A binder for this site on bacterial aspartate kinase faced a mixed chemical problem. The surface combined hydrophobic side chains, which favor being covered, with polar strand backbone, which needs hydrogen-bond partners once water is displaced.

Target sequence: MTDPQKIETGGLIYKGHISMVGLIGIPTQPGIGGRYFSHLAEADIHVELIVNLFDGDKYDHILVCVDRDNFDATLEITQKIHEMVGSQSIIHDRNVALVCISSLDFEESQVIAGHMFKTLGDNDINILGISSSVSSVTCMIEDKDLDKALFELRQAFIL

Starting minibinder, 63 residues: MMRPYLFTRESARKVKRKYPKLKQGDEFIYKGRRYIVASIRYEDDDTDDPDSVKSILAQELPN

All structures and binding changes described here were computed by a predictive model, and none was measured.

In the starting complex, the binder's first strand made backbone hydrogen bonds to target F54 through P4 and L6. Binder I36, A38, L57 and Q59, on the third and fourth strands, covered a hydrophobic patch formed by target L53, F117, I127 and I130. Both ends of the binder rested near target F106 and Q110. Each design was made from the template, meaning the best design up to that point.

For the K23Y variant, predicted binding was no different from the template's. In this binder loop, lysine had sat near the like charge of target K118, whereas tyrosine hydrogen-bonded to target D122. Binder Q24 meanwhile lost its bond to the backbone of target I125, perhaps cancelling any benefit. The swap was not kept.

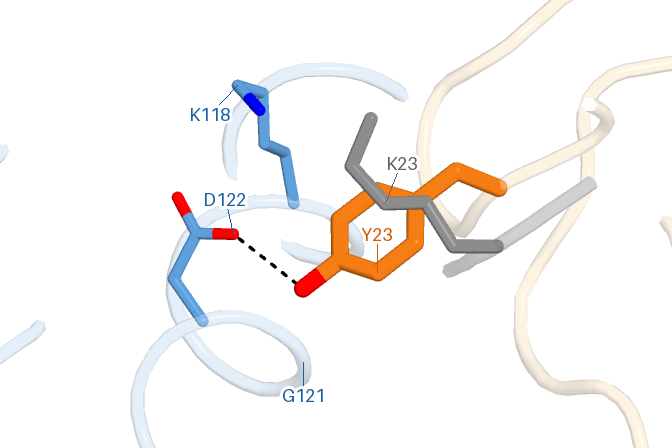
K23Y near target K118, G121 and D122, with the old side chain gray, the new one orange and target residues blue. Dashes in these pictures mark polar contacts in a single prediction; the text follows the consensus of the predictions, so the two can differ.

Binding after R3K was computed to be on par with that of the template, which stayed unchanged. Both residues lay against target F54 from the first strand, suggesting that either long, positive side chain could supply this contact.

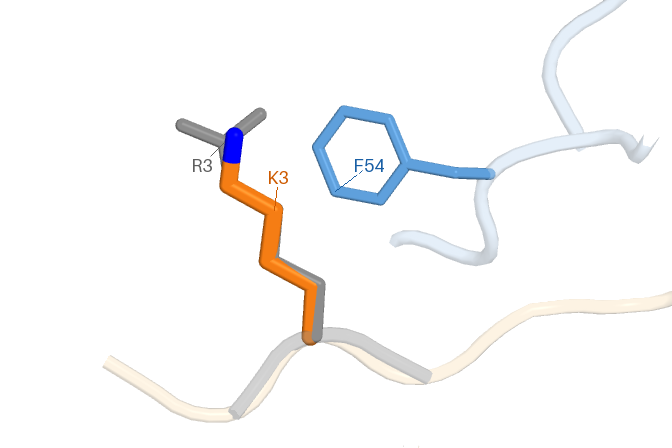
R3K beside target F54.

Carrying M2T/L57F, the binder was predicted to bind worse, and the pair was dropped. Binder M2 had touched target F106, S109 and Q110, while L57 had sat in the hydrophobic patch. The variant could not be placed reliably on the target, so its contacts were unknown, and neither swap could be blamed alone.

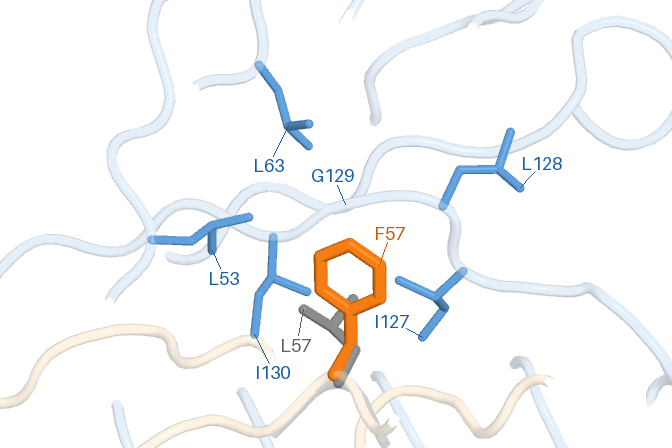
L57F among target L53, I127, G129 and I130.

For the S11E variant, modelled binding was essentially unchanged, and serine stayed. Neither residue at this position in the first helix made a lasting contact with the target, so the added charge probably had little to act on.

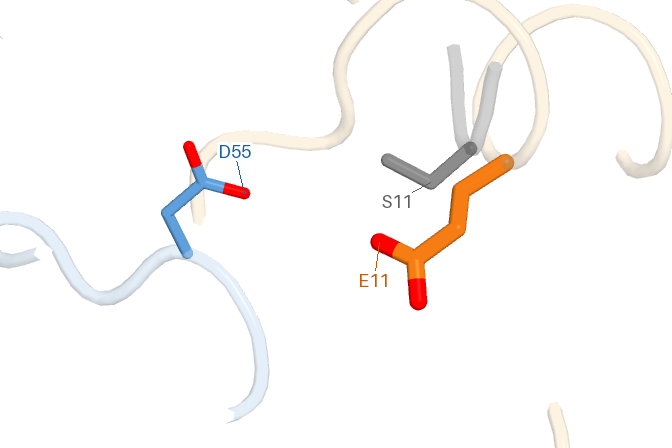
S11E shown with target D55.

Binding after R41D was expected to match the template's. On the third strand, arginine had only grazed target N126 and L128, and aspartate found no stable partner. The position seemed too peripheral for even a charge reversal to matter, and the swap was set aside.

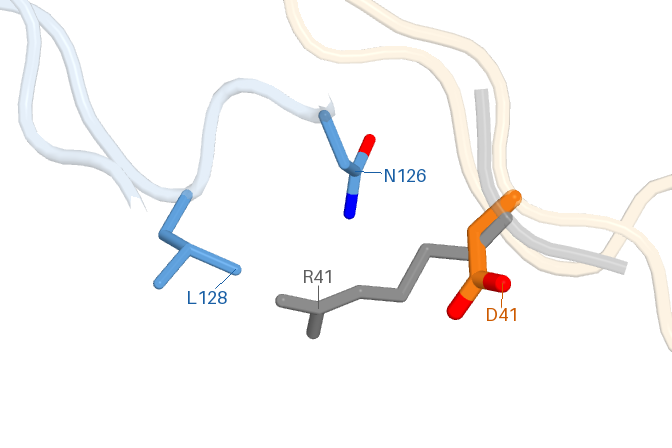
R41D shown with target N126 and L128.

Carrying A38S, the binder was predicted to bind far worse, so alanine remained. Its methyl group had nestled against target F117, I127 and I130. No dependable arrangement emerged for the serine variant, but a plausible cause was the cost of stripping water from a hydroxyl and burying it among nonpolar groups.

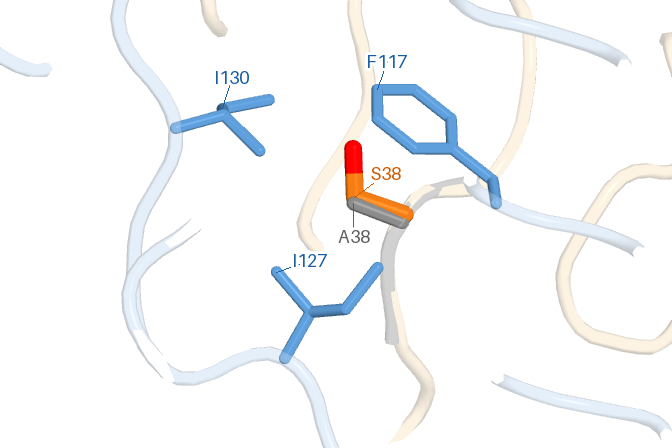
A38S facing target F117, I127 and I130.

For the P62K variant, predicted binding improved, and this design became the template. Proline, in the binder's terminal loop, had rested on target F106 and Q110. Lysine kept the F106 contact and made a backbone hydrogen bond to Q110. Since proline restricts the main chain and lacks an amide hydrogen, the gain may have come from freeing the backbone.

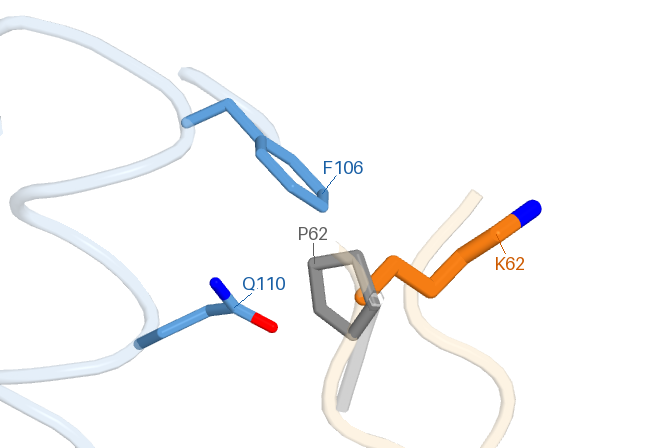
P62K beside target F106 and Q110.

Binding after P4S/R13K was computed to be better than that of the template, and both swaps were carried forward. Binder S4 retained proline's backbone bond to target F54 and its contact with I130, but no longer touched L53. Farther along the strand, binder T8 gained a hydrogen bond to target D55. Position 13, in the helix, had no persistent target contact with either residue. The first strand may have settled more favorably, although neither swap was tested alone.

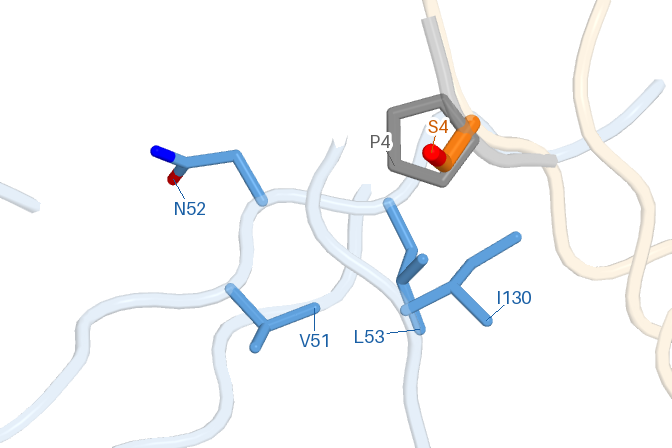
P4S near target N52, L53 and I130.

Carrying Q59M, the binder was modelled to bind like the template, and glutamine stayed. On the fourth strand, it had touched target F117 and hydrogen-bonded to S132. Methionine lay against F117, I130 and S132, apparently an even trade of a polar bond for broader packing.

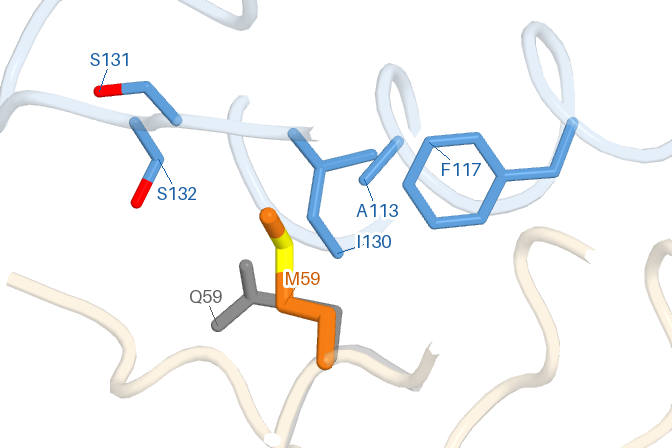
Q59M beside target F117, I130 and S132.

For the A38I variant, the predicted interface was far weaker, and the swap was discarded. Isoleucine met the same target residues as alanine, F117, I127 and I130. Elsewhere, binder M2 lost target F106 and S109, and binder S4 lost target I130. New contacts, including a salt bridge from binder D26 to target K118, did not compensate. The branched side chain probably needed more room than the patch offered and shifted the binder.

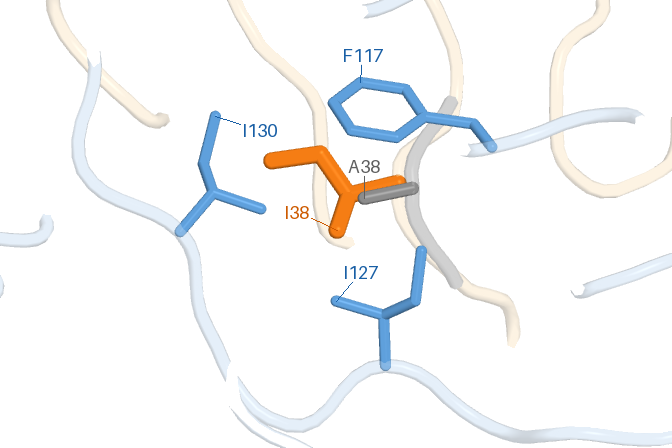
A38I facing target F117, I127 and I130.

Binding after L57Y was predicted to be far worse than that of the template, which kept its leucine. Tyrosine hydrogen-bonded to the backbone of target I130 and touched L128 in place of I127. However, binder A38 also lost target I127, binder L6 lost target L53, and binder T8 lost its bond to target D55. The larger ring seemed to gain one hydrogen bond at the expense of the surrounding fit.

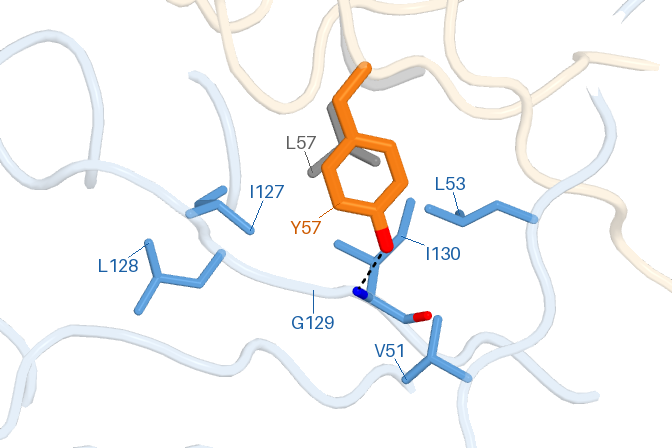
L57Y among target L53, I127, L128 and I130.

Carrying S39L, the binder was expected to bind worse, and serine was retained. From the third strand, serine had both touched target I127 and hydrogen-bonded to its backbone. Leucine, whose side chain cannot make such a bond, leaned on target N126 instead, and binder T8 again lost target D55. The missing polar anchor was a likely cause.

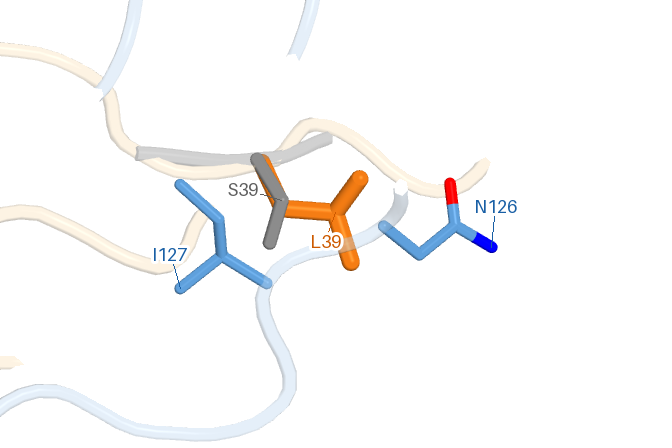
S39L beside target N126 and I127.

For the Q24S variant, computed binding was better, making it the new template. Glutamine had reached from its loop to hydrogen-bond with the backbone of target F117 and I125 and to press against F117 and G121. Serine only brushed target F117, K118 and G121, and binder Q59 lost its contact with F117. These reduced contacts did not explain the improvement.

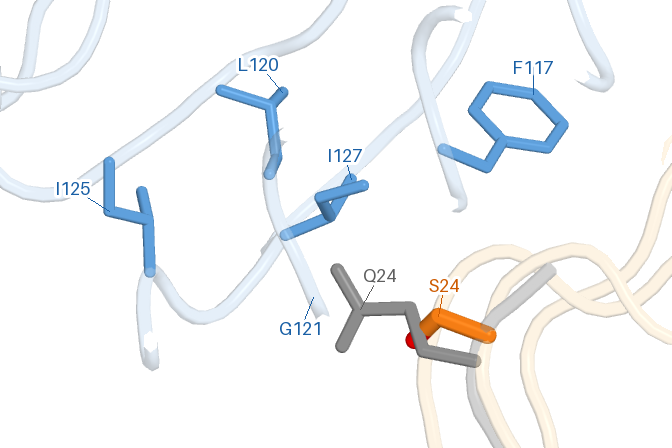
Q24S near target F117, G121 and I125.

Binding after A38S/K62Y was modelled as far worse than that of the template, and neither swap was kept. Binder S38 touched the same hydrophobic residues as alanine, while Y62 preserved lysine's contacts with target F106 and Q110. Because A38S alone had been very damaging in an earlier template, the buried hydroxyl was the likelier cause. The effect of tyrosine itself remained unknown.

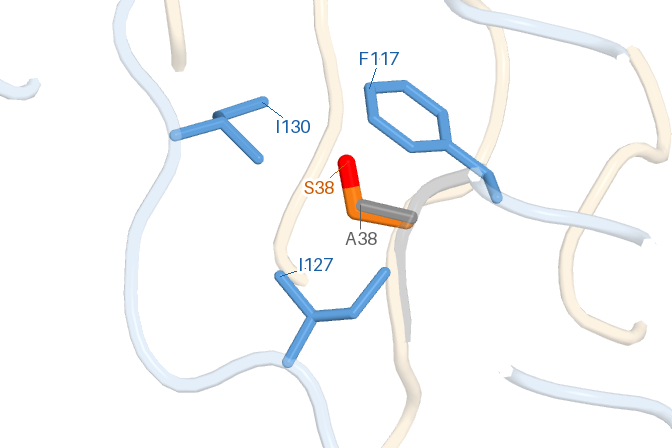
A38S shown with target F117, I127 and I130.

Carrying R9N, the binder was predicted to bind like the template, which was left as it was. Arginine in this loop had scarcely reached target Q88, and asparagine made no consistent contact, so there was probably little to lose.

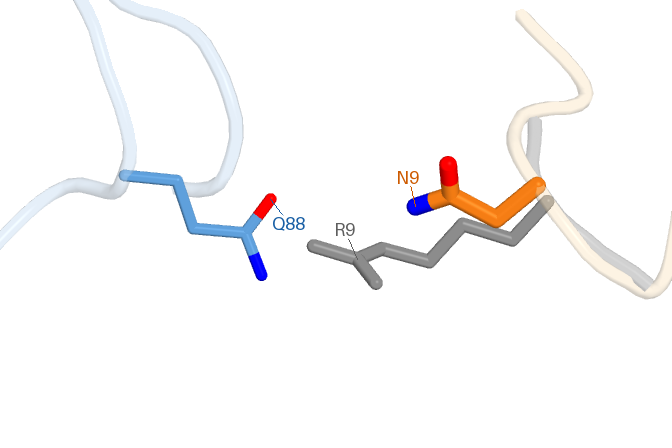
R9N shown with target Q88.

For the L6N variant, the modelled interface was weaker, and leucine stayed. Asparagine preserved the backbone bond to target F54 but gave up leucine's packing against target L53 and H61. Binder S4 gained a bond to the backbone of target I130, while binder L57 lost I130 and T8 lost target D55. Strand pairing here appeared to need support from a hydrophobic side chain.

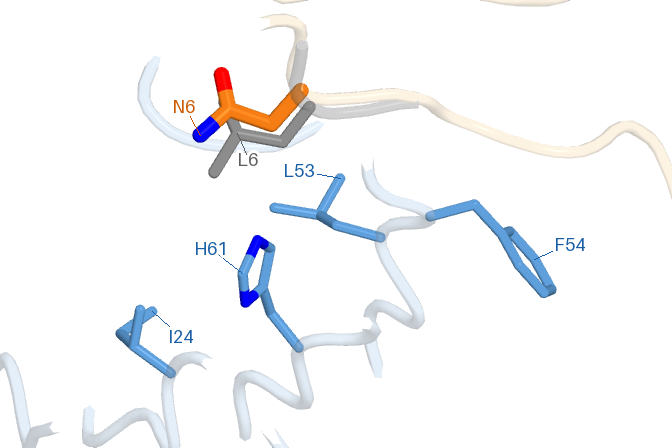
L6N among target I24, L53, F54 and H61.

Binding after K62E was computed to be on par with that of the template, so lysine remained. Glutamate kept both the contact with target F106 and the backbone hydrogen bond to Q110. That opposite charges fared alike supported the idea that the earlier gain came from removing proline.

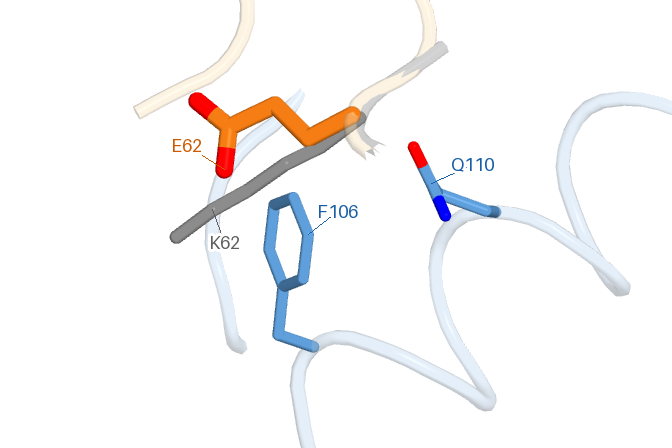
K62E beside target F106 and Q110.

The best design overall carried P4S/R13K/Q24S/P62K. It was predicted to bind far better than the starting minibinder, and its interface was modelled with confidence.

Final sequence: MMRSYLFTRESAKKVKRKYPKLKSGDEFIYKGRRYIVASIRYEDDDTDDPDSVKSILAQELKN

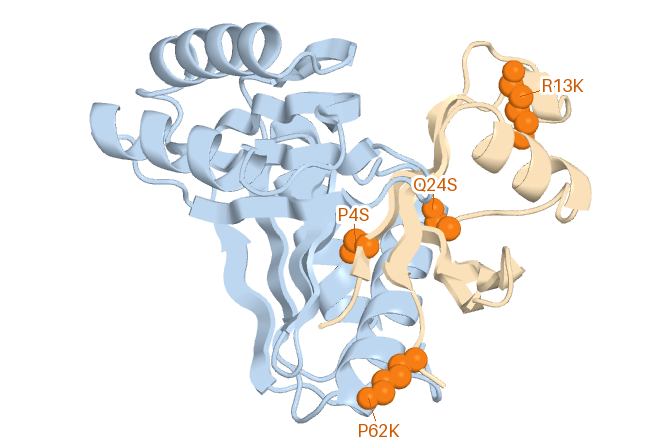
The final complex, with the target pale blue, the binder pale orange and the side chains of P4S/R13K/Q24S/P62K as orange spheres.

Taken together, the predictions favored a closely fitted nonpolar center over target L53, F117, I127 and I130. On the binder, this meant a small alanine at 38 and leucines at 6 and 57, alongside I36, which was never varied. Hydrogen bonds bordered that center, from the backbone of binder positions 4 and 6 to target F54, from binder T8 to target D55, and from binder S39 to the backbone of target I127.

Around the rim, the predictions favored lysine or glutamate over proline at binder position 62, serine at 24 for reasons that stayed unclear, and serine at 4 together with lysine at 13. Binder positions 3, 9, 11, 23, 41 and 59 tolerated the swaps tried. The changes to avoid were added polarity or bulk at 38, tyrosine and possibly other aromatic rings at 57, a polar side chain at 6, and a hydrophobic replacement for the hydrogen-bonding serine at 39.